# Designing a minibinder against a NifX family protein

The surface this binder covers is an exposed beta-strand edge, flanked by helices and loops that present a mix of hydrophobic and charged side chains. It belongs to a predicted Fe-Mo cluster-binding protein of the NifX family, from Carboxydocella.

Target sequence: MIKKFAVASSDGKVINQHFGRAGKFYIFEVVDEGYKLVDIRANRPPCPVSTGDESLMDQTIELISDCQLVLAVRIGLGALTKLKQKGIKGIWALGPMVAETFDHYLGQCEKDG

The starting minibinder, 63 residues long: SHFFGYYIIIDFSKIPENMTDRHFDLLWRFLKGQKLSDSEYRELKRFVEENPKVFPEVLKMMQ

The two are predicted to dock like this:
Amino acid sequence: MIKKFAVASSDGKVINQHFGRAGKFYIFEVVDEGYKLVDIRANRPPCPVSTGDESLMDQTIELISDCQLVLAVRIGLGALTKLKQKGIKGIWALGPMVAETFDHYLGQCEKDG
Amino acid sequence: SHFFGYYIIIDFSKIPENMTDRHFDLLWRFLKGQKLSDSEYRELKRFVEENPKVFPEVLKMMQ
């Protein structure tokens, strides 16, 4: 059951950031008629730093650890592996808008079951 | 009307064990509509065909 999802975004409307480069995450709560923004969380991006900075990646994942899902333009293999270990589903969303992604992915999952 | 211009969502809950960073990069470039060389396209297509249950929509886009 998905109750909250995180979005790597510059504005909360467009899914336009790589997971490892996002300076913030928009946190949405799933509600009966869609979703609502409940938080914006600042992040220190792990990926502008060298590939060996696992502590920054772990901090990024902990930052969104109350979410069941994260949407980003791209999520690296190492990050996806760590997200899976924490029970967080990582999704590449290549259809730029949060609203459109919700309708096509999350809305159908919730309604169908 | 392009094969990737609509809400493409890839659920990585079942990542193939043989998936490498190179496969990841080729897949992402393909889905973004970037041109792959002939050898890059064949490499990606072979990988996708070996994992049809993970990438069914990508497989259809490459047929």
């Amino acid at each position: 059951m998905i109750k909250k999802f995180a979005v790597a975004s510059s504005d909360g409307k467009v899914i336009n950031q790589h997971f490892g480069r996002a300076g913030k995450f928009y946190i949405f709560e799933v509600v009966d008629e869609g979703y609502k923004l409940v938080d914006i969380r600042a992040n220190r991006p792990p990926c502008p730093v060298s590939t060996g900075d696992e502590s920054l990646m772990d901090q990024t994942i902990e930052l969104i650890s109350d979410c069941q899902l994260v949407l980003a333009v791209r999520i690296g293999l190492g990050a996806l592996t760590k997200l899976k270990q924490k029970g967080i589903k990582g999704i590449w969303a290549l259809g730029p808008m949060v609203a459109e992604t919700f309708d096509h992915y999350l809305g159908q999952c919730e309604k169908d079951g | 009307s392009h094969f990737f211009g609509y809400y493409i969502i890839i659920d990585f809950s079942k990542i193939p064990e043989n998936m490498t960073d190179r496969h990841f990069d080729l897949l992402w470039r393909f889905l973004k509509g970037q041109k792959l060389s002939d050898s890059e396209y064949r490499e990606l297509k072979r990988f996708v065909e070996e994992n049809p249950k993970v990438f069914p929509e990508v497989l259809k886009m490459m047929q």

Every verdict on binding here is computed from predicted structures, and neither structures nor outcomes are measured.

In the starting model, binder I8 and I10 form backbone hydrogen bonds with target L94 and W92. Just past this short strand, binder F12 and I15 rest on target L80, while the binder's first helix gathers F24, L27, W28 and L31 around target W92. Each variant is built on the best design so far, the incumbent, and compared with it.

Variant 1. Due to F24A, the predicted interaction is reinforced. The phenylalanine in the first helix lies across target I75, G76, L77, L80 and W92, whereas alanine only grazes R74 and W92. Meanwhile, binder M19 settles against target L77. The ring may have been crowding the helix against the target despite all its contacts. This variant becomes the incumbent.

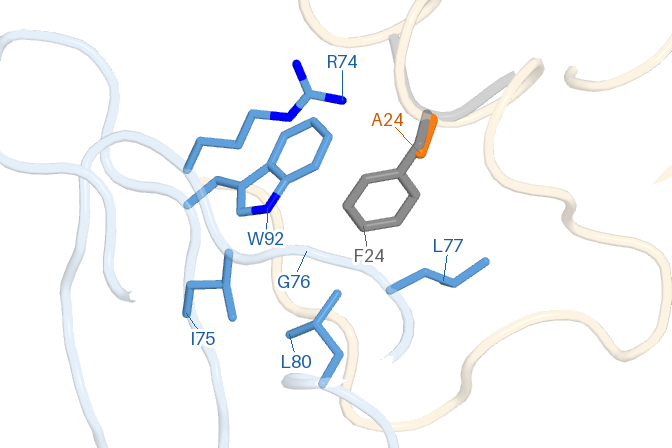
F24A, with the old side chain in gray, the new one in orange, and target residues including R74, L77, L80 and W92 in blue. Dashes in these pictures mark polar contacts in a single prediction; a bond that most other predictions lack is treated as absent in the text.

Variant 2. With F12L in place, predicted binding is weaker than for the incumbent. The phenylalanine sits against target L80 and W92, and its backbone hydrogen-bonds to G90. The leucine variant cannot be placed reliably, so a poor fit of its shorter, forked side chain is only a guess. The swap is dropped.

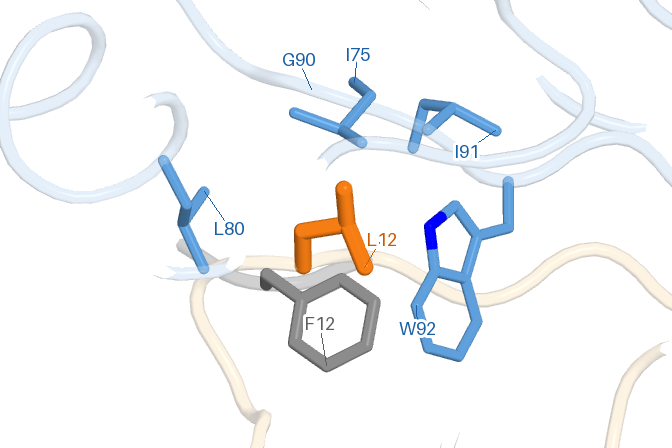
F12L beside target L80, G90 and W92.

Variant 3. For F12M, the computed verdict is beneficial. Methionine preserves the contacts with target L80 and W92 and the backbone bond to G90. Binder I9 picks up target P96, while binder I8 and I10 lose their packing on L94 and W92. A long, flexible chain plausibly fits this spot in a way leucine cannot. M12 is carried forward.

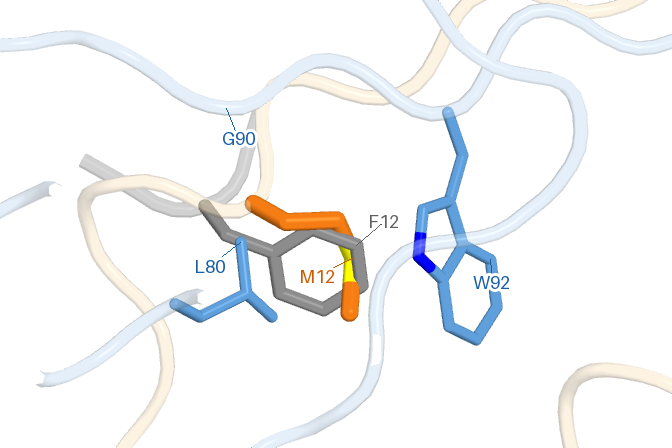
F12M beside target L80, G90 and W92.

Variant 4. Due to S13H, the modelled interaction is severely undermined. The small loop serine lies against target K89, and with histidine no dependable pose emerges. There may be too little room for a ring so near the target's strand. Serine stays.

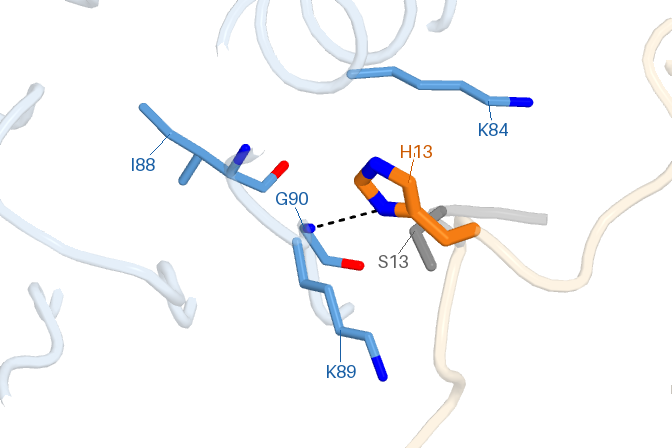
S13H near target K84, K89 and G90.

Variant 5. With S13N and A24L in place, binding is predicted to be far weaker. Locally both look productive: asparagine keeps target K89 and hydrogen-bonds to the G90 backbone, and leucine adds W92 to the L77 contact that alanine now makes. However, binder Y7 loses target G95 and E100, and binder I9 loses P96. Extra bulk at either site may shift the whole binder. Neither swap is kept.

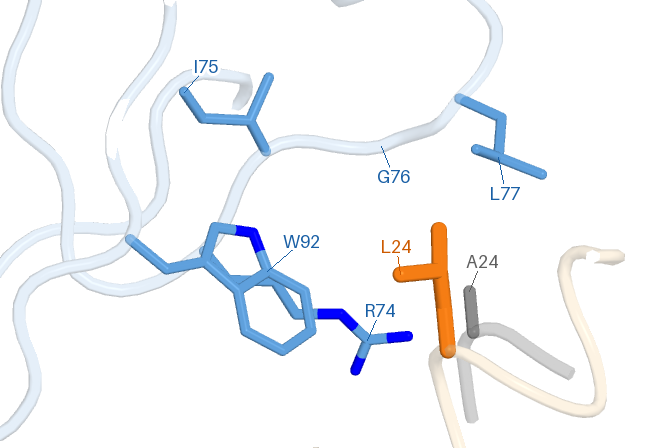
A24L among target R74, L77 and W92.

Variant 6. K14N and L31G together earn a favorable prediction. Binder K14 has no steady partner, whereas asparagine hydrogen-bonds to target K84 and removes a positive charge near that lysine. In the first helix, glycine gives up leucine's contact with target W92 and just brushes L94. Binder I10 regains W92, and binder S13 adds a backbone bond to G90, extending the strand pairing. The credit cannot be divided, and both swaps join the incumbent.

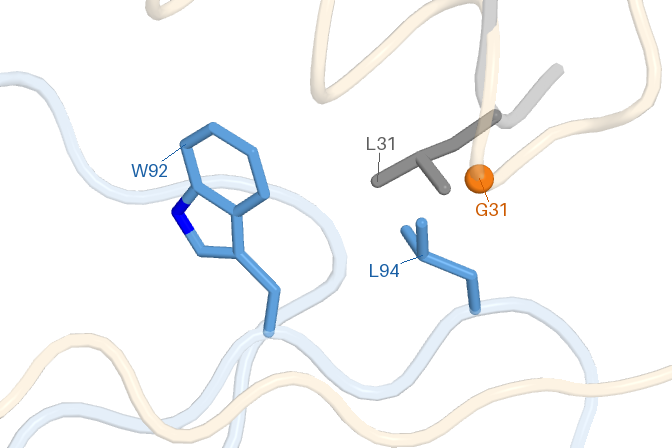
L31G beside target W92 and L94.

Variant 7. Due to Y7L and D21E, the predicted interaction is strengthened. Loop residue Y7 leans on target G95, P96 and E100, while leucine only skims L94 and G95. In the first helix, the longer glutamate rests on target L77, which aspartate hardly reaches. Binder I8 gains a backbone bond to G95 and a contact with H104, and binder I9 trades T101 for I91. A better-seated strand may explain the gain, though neither swap is isolated. Both are carried forward.

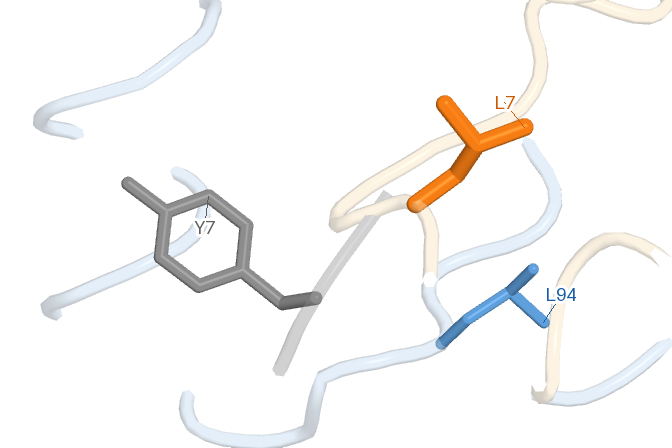
Y7L near target L94, with the old binder laid onto the new pose.

Variant 8. With I8P and E21D in place, expected binding is about the same as for the incumbent. Proline retains the backbone bonds to target L94 and G95 and the contact with H104, which binder I9 now also touches. The shorter aspartate loosens its hold on target L77, with no evident net cost. The incumbent stands.

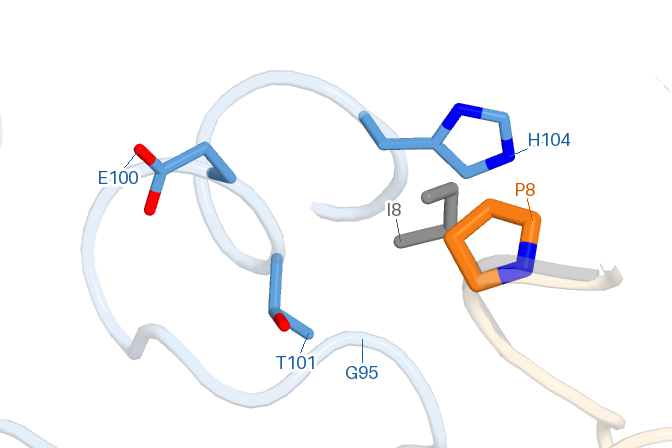
I8P with target G95, E100, T101 and H104.

Variant 9. For I8P alone, the computed verdict is inconsequential. Proline again keeps isoleucine's contacts, and binder I9 gains target H104 as binder D11 loses its hydrogen bond to Y105. Position 8 seems to work largely through its backbone. The swap is not adopted.

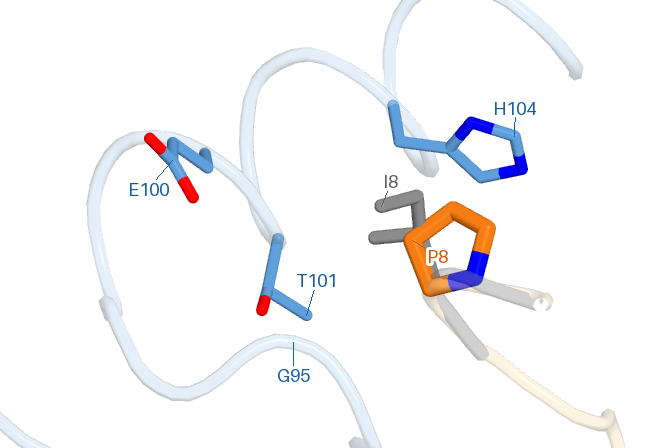
I8P near target G95 and H104.

Variant 10. After I8P and Y41F, the modelled interaction is undisturbed. Proline holds the same partners as before. Position 41, in the binder's second helix, has no lasting contact with the target, with or without its hydroxyl. Both swaps are left behind.

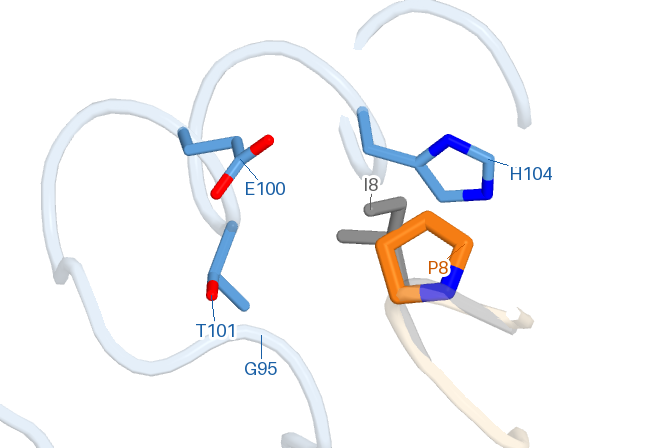
I8P alongside target G95, E100, T101 and H104.

Variant 11. With M12A and L27G in place, predicted binding is far weaker. In the incumbent, M12 covers target L80 and W92, and L27 also presses on W92. The variant has no trustworthy pose. Trimming both side chains probably hollows out the hydrophobic center, and glycine may loosen the helix too, but the effects cannot be separated. The incumbent stays.

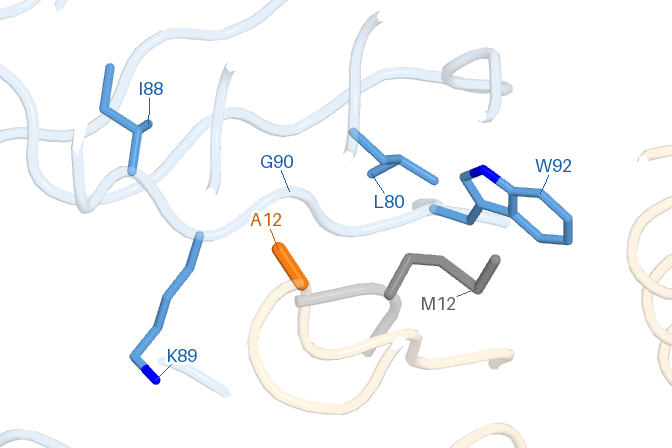
M12A near target L80, G90 and W92, with the variant laid onto the earlier design's pose.

Variant 12. The I8P and I15P pair comes out neutral in the prediction. P8 keeps its usual contacts, and binder I9 again reaches target H104. Loop residue I15 sits on target L80, whereas proline makes only glancing contact with L77 and L80. Neither swap is retained.

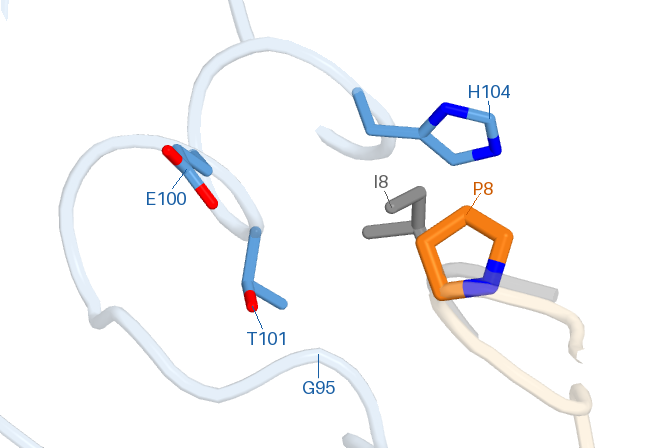
I8P in front of target E100, T101 and H104.

Variant 13. With I15P alone, the predicted interaction is undisturbed. The contact with target L80 fades just as before, suggesting that it is dispensable, perhaps because binder M12 also covers that leucine. Isoleucine remains.

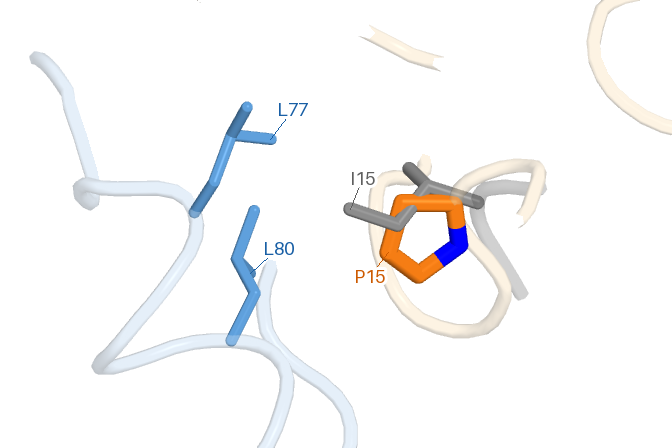
I15P beside target L77 and L80.

Variant 14. With A24F in place, binding is expected to be far weaker. Alanine now nestles against target L77 and W92, and restoring the original ring leaves the binder without a reliable placement. This single swap supports the inference from variant 1 that space here is tight. Alanine stays.

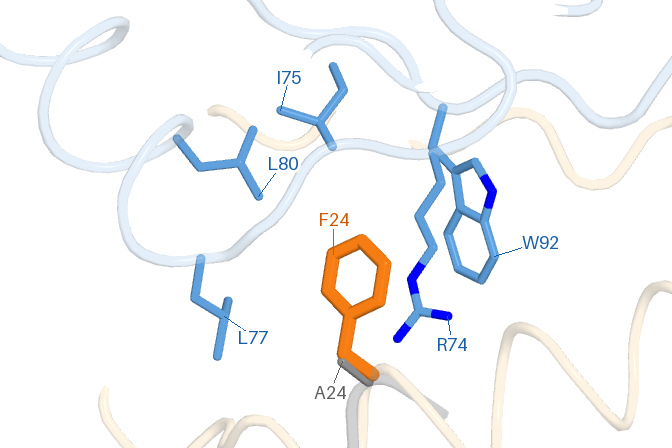
A24F among target R74, L77, L80 and W92.

Variant 15. For S39R with N51H, the computed verdict is inconsequential. Position 39 lies in the binder's second helix and position 51 in a loop, and neither engages the target steadily before or after. The incumbent is unchanged.

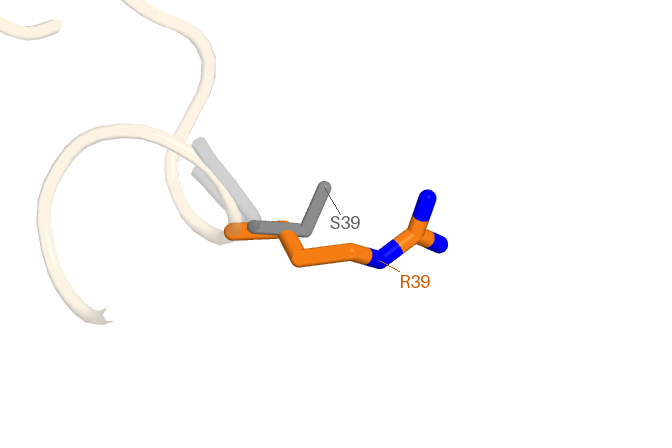
S39R, with no target residue close enough to be drawn.

Variant 16. Due to E21D and A24H, the predicted interaction is badly undermined. Aspartate slips almost off target L77. Histidine keeps alanine's partners, adds R74, and hydrogen-bonds to both R74 and the I75 backbone. Yet binder I8 loses its G95 bond and H104 contact while gaining packing on L94, and binder I9 moves from I91 to T101. Since E21D is tolerated in variant 8, histidine is the likelier cause, perhaps by levering the strand out of position. Both swaps are dropped.

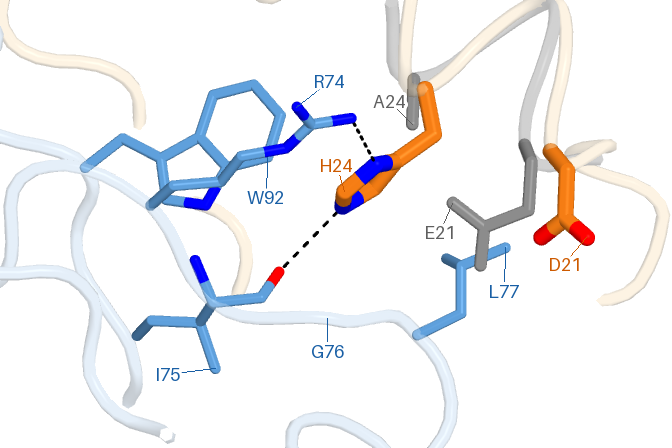
A24H and E21D near target R74, I75, L77 and W92.

Variant 17. With D11P and K32R in place, modelled binding is far weaker. Strand residue D11 touches target I91 and hydrogen-bonds to Y105, while K32 in the first helix lies on target L94. The variant's pose is too uncertain to show what replaces these contacts. Proline cannot make that hydrogen bond and tends to distort strands, which makes it a suspect, though arginine is not cleared. Neither is kept.

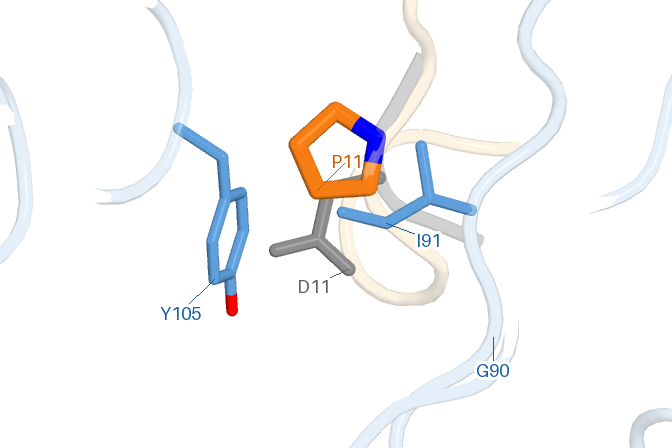
D11P beside target G90, I91 and Y105.

Variant 18. For E21F with A24V, the computed verdict is strongly detrimental. Both original residues contact target L77, and A24 also meets W92, but the variant yields no convincing pose. Even valine may be too large at position 24, although the new ring at 21 could also be responsible. The incumbent holds.

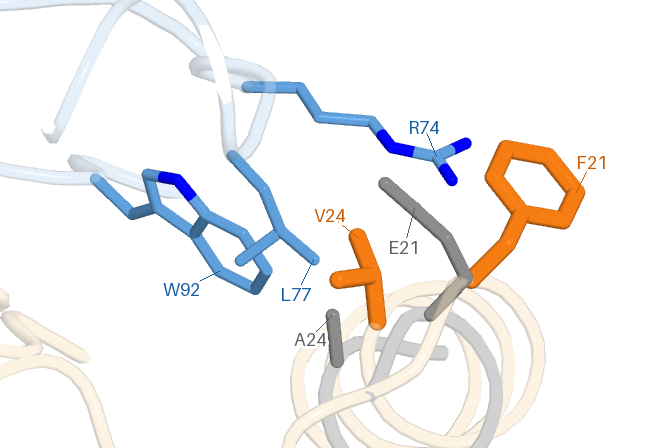
A24V and E21F near target R74, L77 and W92.

Variant 19. After F3Y, the predicted interaction is undisturbed. Neither ring finds a steady target partner from this loop near the binder's N-terminus. Binder I8 gains a contact with target E100 to no apparent effect, and the swap is not adopted.

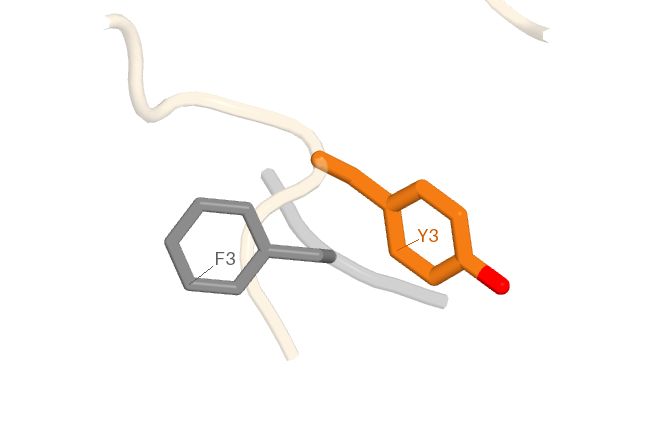
F3Y, with the old binder laid onto the new pose and no target residue near enough to be drawn.

The best design overall is variant 7, which carries Y7L, F12M, K14N, D21E, F24A and L31G. It is predicted to bind far better than the starting design, and its interface is modelled with confidence.

Final sequence: SHFFGYLIIIDMSNIPENMTERHADLLWRFGKGQKLSDSEYRELKRFVEENPKVFPEVLKMMQ

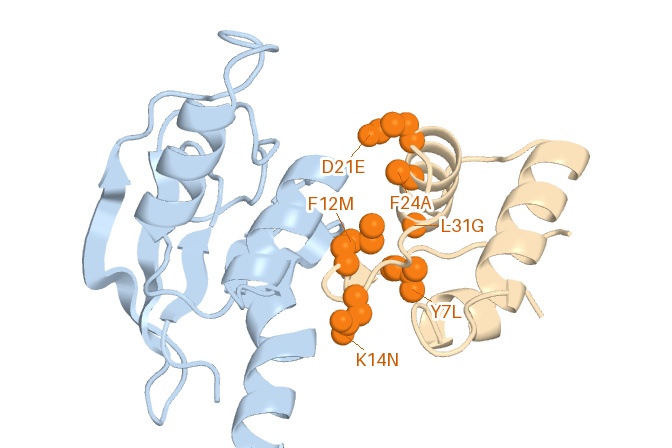
The whole final complex, with the target in pale blue, the binder in pale orange, and side chains that differ from the start as orange spheres.

Against this target, the predictions favor a binder that pairs with the exposed strand. Binder positions 8, 10, 12 and 13 make backbone hydrogen bonds to target G95, L94, W92 and G90, while binder I9 and D11 meet I91 and Y105. Hydrophobic side chains at binder 10, 12, 27 and 28 surround target W92, with methionine preferred at 12 over phenylalanine or leucine. At the rim, binder N14 hydrogen-bonds to target K84 and binder D25 forms a salt bridge with R74, though neither contact is tested alone.

Binder position 24, facing target L77 and W92, is best kept as small as alanine. Phenylalanine fares worse there on its own, as do leucine, histidine and valine in paired swaps. The predictions also argue against histidine at 13, against trimming 12 and 27 together and, less certainly, against proline at 11. Proline is tolerated at 8 and 15, and the swaps tried away from the interface bring no predicted gain.